A tyrosine on one of the target's helices lies amid the binding site, with loops of both antibody chains gathered around it. The target is a DUF2835 domain-containing protein from Halomonas, possibly a single domain of it, and the binder is an antibody Fv.

Target sequence: MHSIDVILHLSVTECLAYYEGRYDNVRARSVDGRWVVFPAHAVQRVVGHEGVHGVFRITFTDQGRFHHIVPLNRY

Starting design: VH: QVQLTESGPGLVAPSQSLSITCTVSGFSLTSSFDHWVRQPPGKGLEWLVVIRRNRPPGYNSALKSRLSISKDNSKSQVFLKMNSLQTDDTAMYYCARTAKLQYWGQGTTLTVSS VL: DIELTQSPATLSVTPGDSVSLSCRASQSVGILLHWYQQKSHESPRLLIKYASMLVSGIPSRFSGSGSGTDFTLSINSVETEDFGMYFCQQGFDPPLTFGGGTKLEIK

A model of the two together, with the target as the first chain:
């Protein structure tokens, strides 16, 4: 298992387009400045009424498949 | 306008298999999700299965061993198969469309009886 | 499986009353909770999508709120056509699940 911390700033409208299956992947910037592509269905796990905003830890299996997403913002 | 119409056998004996068809008409560019949902007489809604783009089908956990779903895009049809029918499989069977089950057919009744 | 518990099982009201229906999830579903109305001998009708968004063509007396595990459907000034069954449904993870329903009936 490995993880990367990404910055997400997605409106509700963008998140719901992912949930409805309009796009398969999301592209986001990591905290350390790299571009990361991950499955769009990960966003549905953290979407709220204001969309998705903040820093999130994404965990991948050793095979590189999406496993888990959690917010790192505690405020 | 999206319209969904279920068709099925109506009456089936126990231990037999169910095959029902959902025919989708109209034009929807936003839909890549097709569901089957059932409702026993006088009871609530029970989700059965979804077929969607670029992912394996998702199944009701209790019924997974008896269910299969397939799709024929050229005919705009979605197929449900359910094996080993019993009397408690008697229900109205609906197909529904989009991730949020926005469009529903009128349903088709299945009765499982000797 | 994510269990959805609806309460009360039955609401008996007079037209003009305002009511709230509860749906509680056994684990967080974020905002991926939808509300349906079903009248006798009809297919379900989507009322509220994504917890709080009113579906086009649904009367504004319907509203939804909540996120995570606790959700509410509200009907302001119930009309005679509103009597029937109401179901919540989570779209968060398969297997997708419905609540057991709340029957809204005339007093």
């Amino acid at each position: 298992m490995h993880s990367i911390d990404v910055i997400l700033h997605l409106s509700v409208t963008e998140c719901l387009a992912y949930y409805e299956g309009r796009y398969d992947n999301v592209r986001a910037r990591s905290v350390d400045g790299r571009w990361v592509v991950f499955p769009a269905h990960a966003v549905q796990r953290v979407v709220g009424h204001e969309g998705v905003h903040g820093v999130f830890r994404i965990t991948f299996t050793d095979q590189g498949r999406f496993h888990h997403i959690v917010p790192l913002n505690r405020y | 306008q999206v319209q969904l119409t279920e068709s099925g056998p109506g009456l089936v004996a126990p231990s037999q298999s169910l095959s029902i068809t959902c025919t989708v008409s109209g034009f929807s560019l936003t839909s890549s999700f097709d569901h089957w949902v059932r409702q026993p007489p006088g009871k609530g809604l029970e989700w059965l299965v979804v077929i969607r783009r670029n992912r394996p089908p998702g199944y009701n956990s209790a019924l997974k061993s008896r269910l299969s779903i397939s799709k024929d895009n050229s005919k705009s049809q979605v197929f449900l198969k359910m094996n080993s029918l019993q009397t408690d499989d008697t229900a109205m069977y609906y197909c529904a469309r989009t991730a949020k089950l926005q469009y529903w057919g009128q349903g088709t009744t299945l009765t499982v009886s000797s | 499986d994510i269990e959805l518990t609806q309460s009360p099982a039955t609401l008996s009201v007079t037209p003009g009353d305002s009511v709230s229906l509860s749906c509680r999830a056994s684990q967080s579903v974020g905002i991926l909770l939808h509300w349906y109305q079903q009248k006798s001998h009809e297919s379900p009708r989507l009322l509220i999508k994504y917890a709080s968004m009113l579906v086009s063509g649904i009367p504004s007396r319907f509203s939804g709120s909540g996120s995570g595990t606790d959700f509410t459907l509200s009907i302001n000034s119930v009309e005679t056509e509103d009597f029937g069954m109401y179901f919540c449904q989570q779209g968060f993870d398969p297997p997708l699940t419905f609540g057991g329903g709340t029957k809204l009936e005339i007093k």

HC and LC mark the binder's heavy and light chains, each numbered sequentially and not by an antibody scheme. All structures here are modeled, and every statement about binding is a prediction drawn from those models, not a measurement.

The tyrosine is target Y19. At the start, LC L32, LC Y50 and HC A99 rest against it, while its neighbor, target E20, forms a salt bridge with HC K100. CDR-H2 reaches the target loop carrying G21 and D24, and CDR-L1 and CDR-L3 lie along target Q44 to H49. Each design is built on, and compared with, the best so far, called the incumbent.

## Design 1: HC position 33

HC F33W is predicted to be beneficial. The CDR-H1 phenylalanine lies against target E20 alone, whereas tryptophan covers Y19 as well and hydrogen-bonds to the E20 backbone. Its larger ring and indole NH plausibly account for the gain. Nearby, HC R55 picks up hydrogen bonds to the target Y19 backbone and Q44, while HC A99 loses its backbone bond to Y19. This design becomes the incumbent.

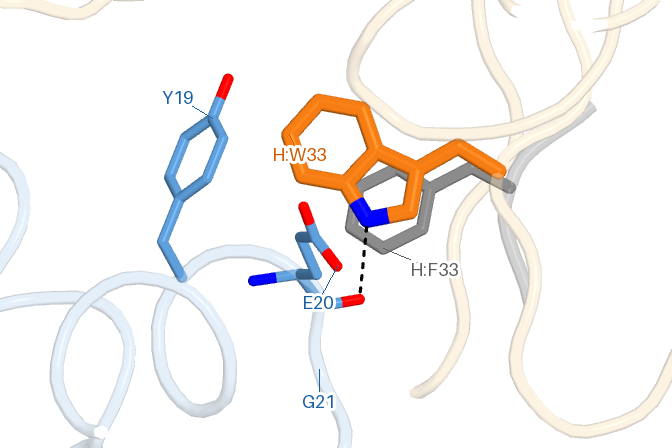
HC F33W beside target Y19, E20 and G21, with the old side chain in gray, the new one in orange and target residues in blue. Each close-up shows one of several predicted models, with close polar atoms joined by dashes; a bond that most other predictions lack is treated as absent in the text.

## Design 2: LC position 31

LC I31Q is computed to be strongly unfavorable. The CDR-L1 isoleucine nestles against target V47, G48 and H49, and with glutamine the complex has no reliable pose. A flexible polar amide may be a poor replacement for a branched hydrocarbon on this loop, though there are no new contacts to check that against. I31 stays.

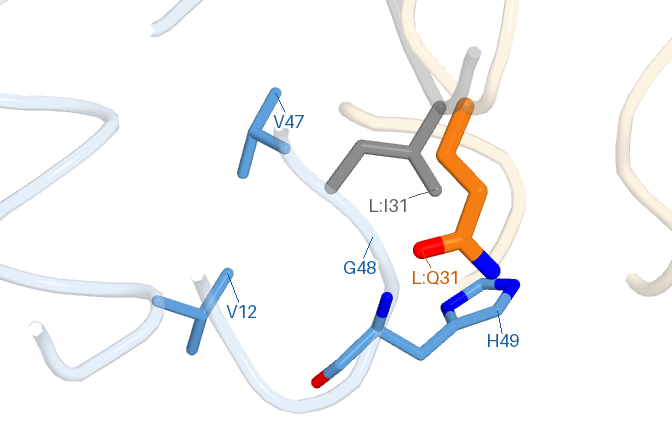
LC I31Q, laid onto the earlier design's pose, near target V47, G48 and H49.

## Design 3: HC positions 31 and 55, LC positions 32 and 91

HC S31R + HC R55S + LC L32I + LC G91S is predicted to bind much more weakly. HC S55 makes none of the arginine's contacts with target Y19, H41 and Q44, and LC I32 holds Y19 but lets go of Q44. LC S91 preserves the backbone bond to Y19, while HC R31 only grazes target G21 to Y23. The pose shifts, taking HC W33 off target E20 and breaking the bond from HC R53 to the G21 backbone. No single substitution can be blamed, and none is kept.

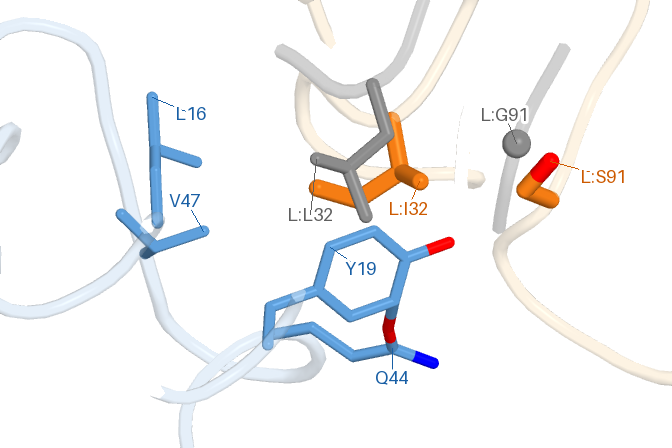
LC L32I and LC G91S with target L16, Y19, Q44 and V47.

## Design 4: LC positions 31 and 91 to 93

For LC I31V + LC G91R + LC F92W + LC D93F, the predicted effect is strongly negative. In the incumbent, the backbones of LC G91 and F92 bond to target Y19 and Q44 respectively, and LC D93 pairs with target R45. The variant cannot be placed with confidence. Crowding in CDR-L3, loss of the acidic partner for R45 and a shorter side chain at LC 31 are all possible causes. The set is dropped.

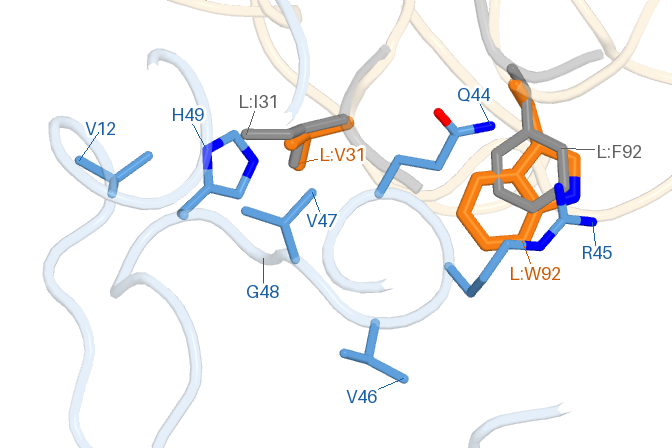
LC F92W and LC I31V, superposed on the earlier design's pose, along target Q44 to H49.

## Design 5: LC position 30

LC G30R is expected to enhance affinity. Glycine at this CDR-L1 position scarcely reaches target V47. Arginine stretches along R45, V46 and V47 and hydrogen-bonds to the backbone of both valines. It appears to suit this stretch because its long stem supplies surface contact and its tip can donate to backbone carbonyls. Although HC R55 loses its bond to target Q44, this design is the new incumbent.

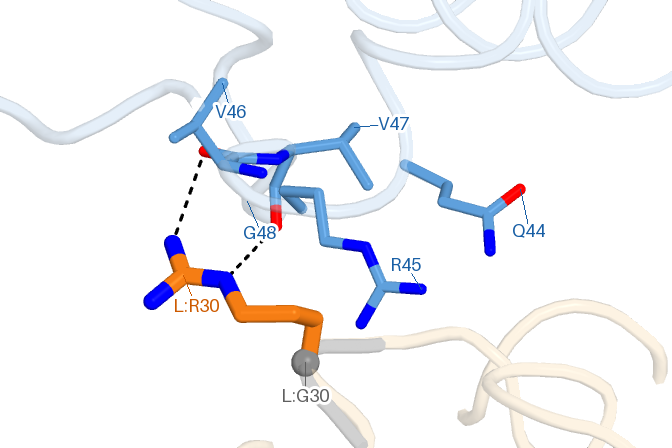
LC G30R alongside target R45, V46 and V47.

## Design 6: LC position 32

The predicted effect of LC L32V is sharply negative. Leucine in CDR-L1 touches both target Y19 and Q44, and valine yields no trustworthy pose. Valine is still hydrophobic but is shorter and branches next to the backbone, so reach and shape probably matter here. The incumbent stands.

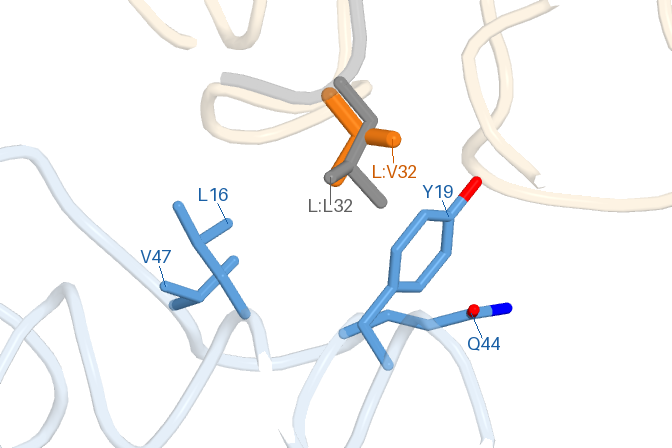
LC L32V among target L16, Y19, Q44 and V47.

## Design 7: LC position 32

LC L32S is predicted to be highly deleterious. The leucine's contacts with target Y19 and Q44 again give way to an uncertain pose. Serine is both small and polar, and together with valine it suggests that this space needs a sizable nonpolar side chain. Leucine is retained.

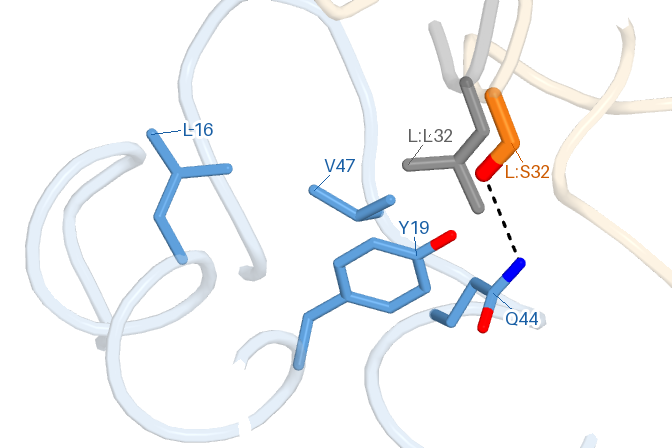
LC L32S with target L16, Y19, Q44 and V47.

## Design 8: LC position 92

LC F92Y is expected to reduce affinity substantially. Like phenylalanine, the CDR-L3 tyrosine leans on target R45 and makes a backbone hydrogen bond to Q44. The contacts therefore do not explain the loss from one added hydroxyl. F92 remains.

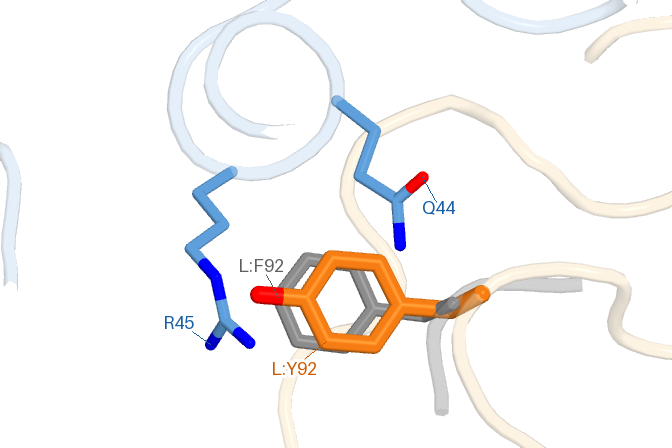
LC F92Y next to target Q44 and R45.

## Design 9: HC position 33, LC positions 30, 32 and 94

HC W33Y + LC R30Q + LC L32F + LC P94S is computed to be very unfavorable. HC Y33 bonds to the target Y19 backbone but gives up the tryptophan's hold on E20. LC Q30 keeps only target V47, losing R45 and V46. LC F32 adds V47 to its Y19 and Q44 contacts, yet neighboring LC I31 comes away from V47, G48 and H49. LC 94 has no lasting target contact as either residue. The losses may outweigh the added contact, but the substitutions cannot be judged separately, and all are discarded.

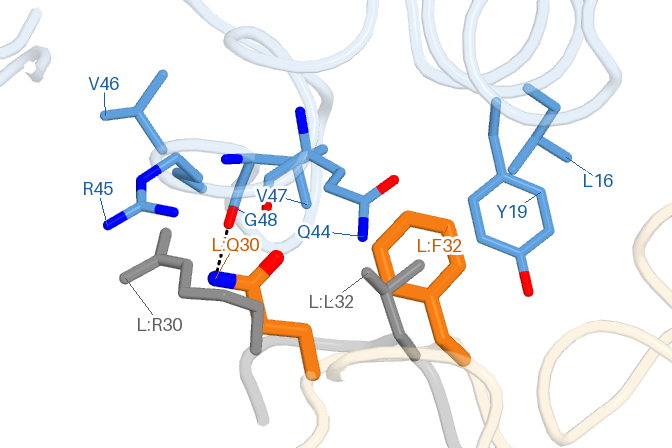
LC R30Q and LC L32F near target Y19 and Q44 to V47.

## Design 10: HC position 54

HC N54Y is predicted to be neutral. The CDR-H2 asparagine's hydrogen bond to target D24 is exchanged for ring contact with G21, Y23 and D24. HC R53 loses its salt bridge to D24, while HC R55 regains its bond to target Q44. These gains and losses seem to cancel, and the incumbent keeps N54.

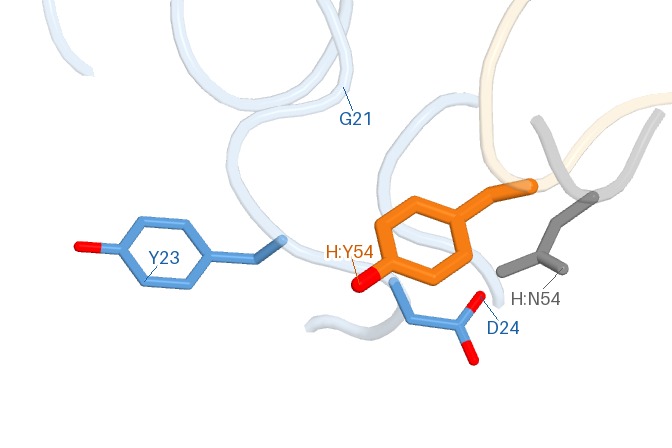
HC N54Y with target G21, Y23 and D24.

## Design 11: HC position 53

With HC R53L, the Fv is predicted to bind far more weakly. The CDR-H2 arginine forms a salt bridge with target D24, whereas the shorter, uncharged leucine finds no stable contact. The pose also moves, separating HC R55 from target H41 and LC L32 from target Q44. The arginine may thus help position the whole Fv, and it stays.

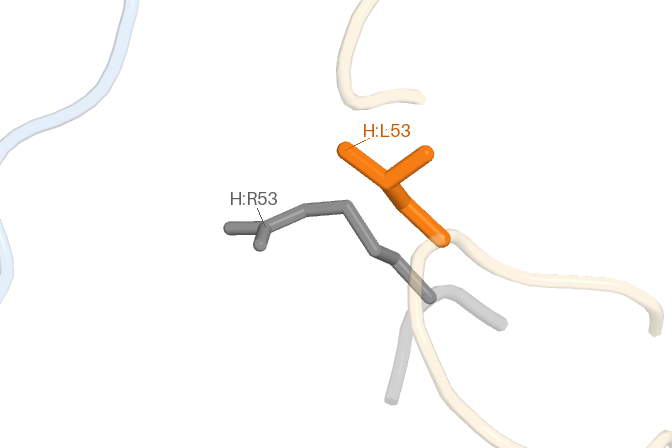
HC R53L, with the old binder laid onto the new pose and no target residue close enough to be drawn.

## Design 12: HC position 33

HC W33G is predicted to be severely deleterious. Removing the ring removes its contact with target Y19 and E20 and its bond to the E20 backbone. HC N54 also loses target D24, and HC R55 loses H41. The returning bond from HC A99 to target Y19 apparently cannot compensate. The order of tryptophan, phenylalanine and glycine suggests that a broad aromatic surface is valuable here. W33 is kept.

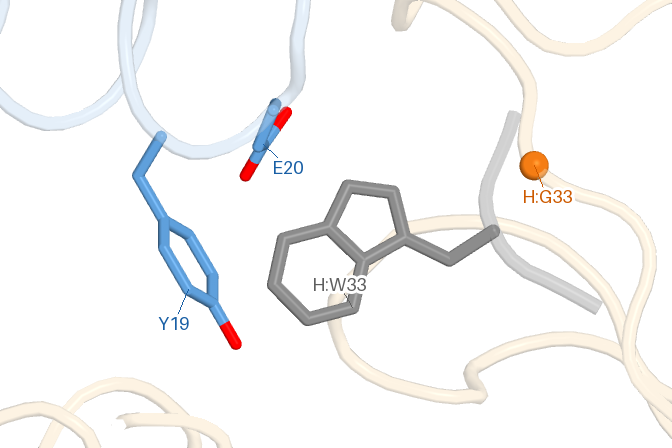
HC W33G beside target Y19 and E20.

## Design 13: HC position 100, LC positions 32, 52 and 96

HC K100E + LC L32F + LC S52L + LC L96F is predicted to bind more tightly. LC F32 spans target Y19, Q44 and V47, extending the leucine's coverage, although LC R30 no longer rests on V47. In CDR-L2, LC L52 settles against target H49, which serine only brushed. LC 96 has no consistent target contact before or after. In CDR-H3, HC E100 replaces a salt bridge to target E20 with a close like charge, ordinarily a penalty.

Added nonpolar contact may outweigh that cost, but no substitution is isolated, and LC L32F was also part of the unfavorable design 9. All four pass into the new incumbent.

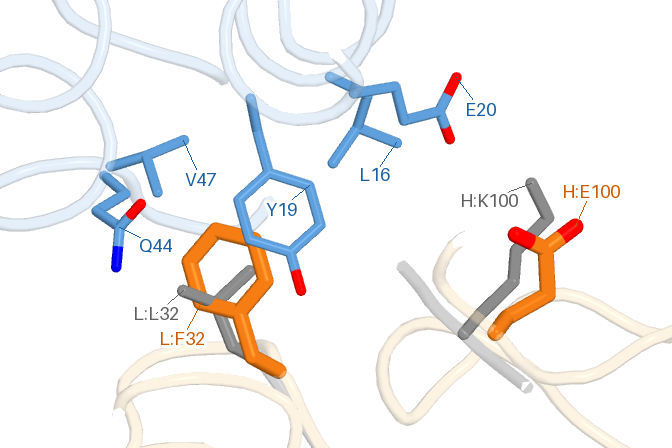
LC L32F and HC K100E with target Y19, E20, Q44 and V47.

## Design 14: HC position 55, LC positions 30, 32 and 92

HC R55Y + LC R30M + LC F32I + LC F92L is expected to reduce affinity greatly. HC Y55 keeps the bond to the target Y19 backbone and adds H41 and Q44. LC M30 lies along target R45 to V47 but cannot donate the arginine's hydrogen bonds. LC I32 touches only Y19, as in design 3, and LC L92 keeps Q44 but loses R45. The LC losses are the likelier cause, though their shares are unknown. The incumbent is unchanged.

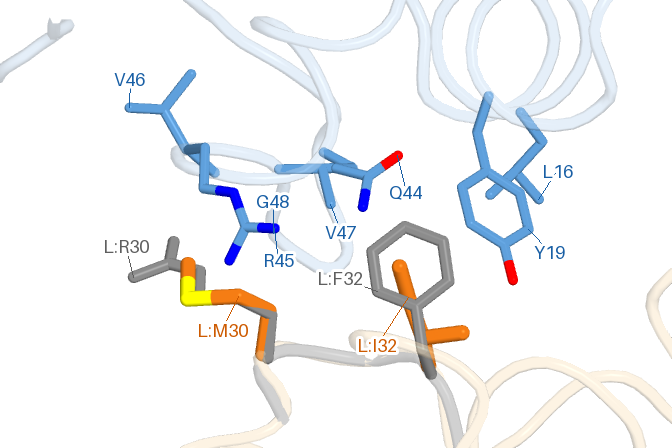
LC R30M and LC F32I near target Y19 and Q44 to V47.

## Design 15: LC positions 31, 32, 52 and 53

For LC I31H + LC F32M + LC L52Q + LC M53I, the predicted effect is negative and large. The original residues form a nonpolar surface, with LC I31 and L52 at target H49, LC F32 at Y19, Q44 and V47, and LC M53 at V12 and L16. No dependable pose emerges for the variant. Making part of that surface polar may contribute, and every design that replaces LC I31 has lost a reliable pose, though only glutamine was tried alone. These substitutions are not kept.

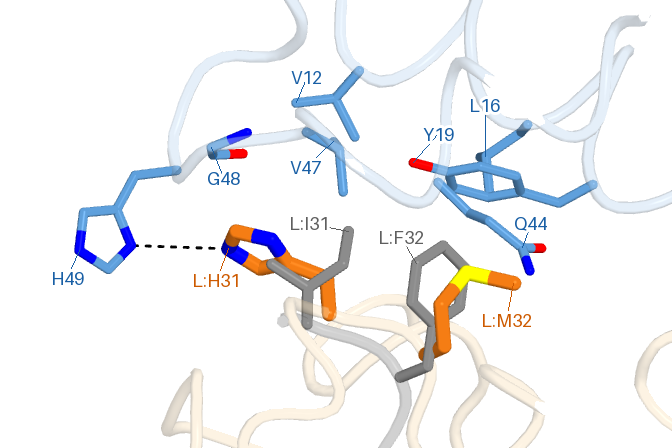
LC I31H and LC F32M with target Y19, Q44, V47, G48 and H49.

## What the target wants

The best design overall is design 13, which carries HC F33W + HC K100E + LC G30R + LC L32F + LC S52L + LC L96F. It has a confidently modeled interface and is predicted to bind much more tightly than the start.

Final design: VH: QVQLTESGPGLVAPSQSLSITCTVSGFSLTSSWDHWVRQPPGKGLEWLVVIRRNRPPGYNSALKSRLSISKDNSKSQVFLKMNSLQTDDTAMYYCARTAELQYWGQGTTLTVSS VL: DIELTQSPATLSVTPGDSVSLSCRASQSVRIFLHWYQQKSHESPRLLIKYALMLVSGIPSRFSGSGSGTDFTLSINSVETEDFGMYFCQQGFDPPFTFGGGTKLEIK

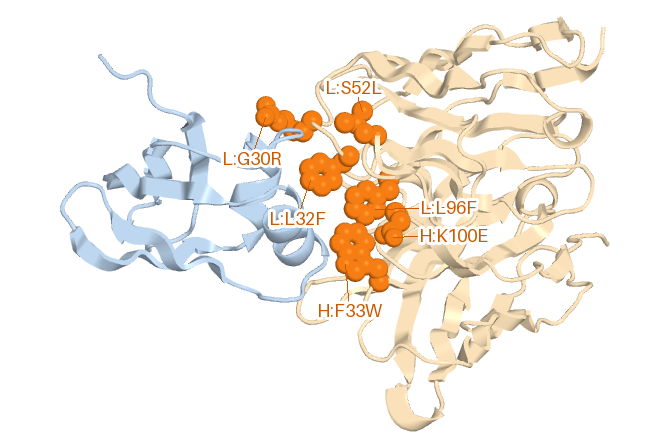
The whole final complex, with the target in pale blue, the binder in pale orange and the side chains that differ from the start as orange spheres.

Around target Y19 and E20, the predictions favor large side chains: tryptophan at HC 33, for ring contact and a backbone hydrogen bond, and leucine or phenylalanine at LC 32, to span Y19 and Q44. Along target R45 to H49, they favor a long hydrogen-bond donor, arginine, at LC 30, with isoleucine at LC 31 and phenylalanine at LC 92. Near target G21 and D24, they favor arginine at HC 53, while HC 54 accepts asparagine or tyrosine.

LC Y50 at target L16, Y19 and E20, LC M53 at V12 and L16, LC G91 at Y19 and LC D93 at R45 also contribute contacts, but none is tested alone. The same caution applies to LC L52, LC F96 and especially HC E100, which does not show that target E20 prefers an acidic neighbor.

The predictions argue against shrinking HC 33 or LC 32, putting a polar residue at LC 31, replacing the HC 53 arginine with leucine, or adding even a hydroxyl to LC F92.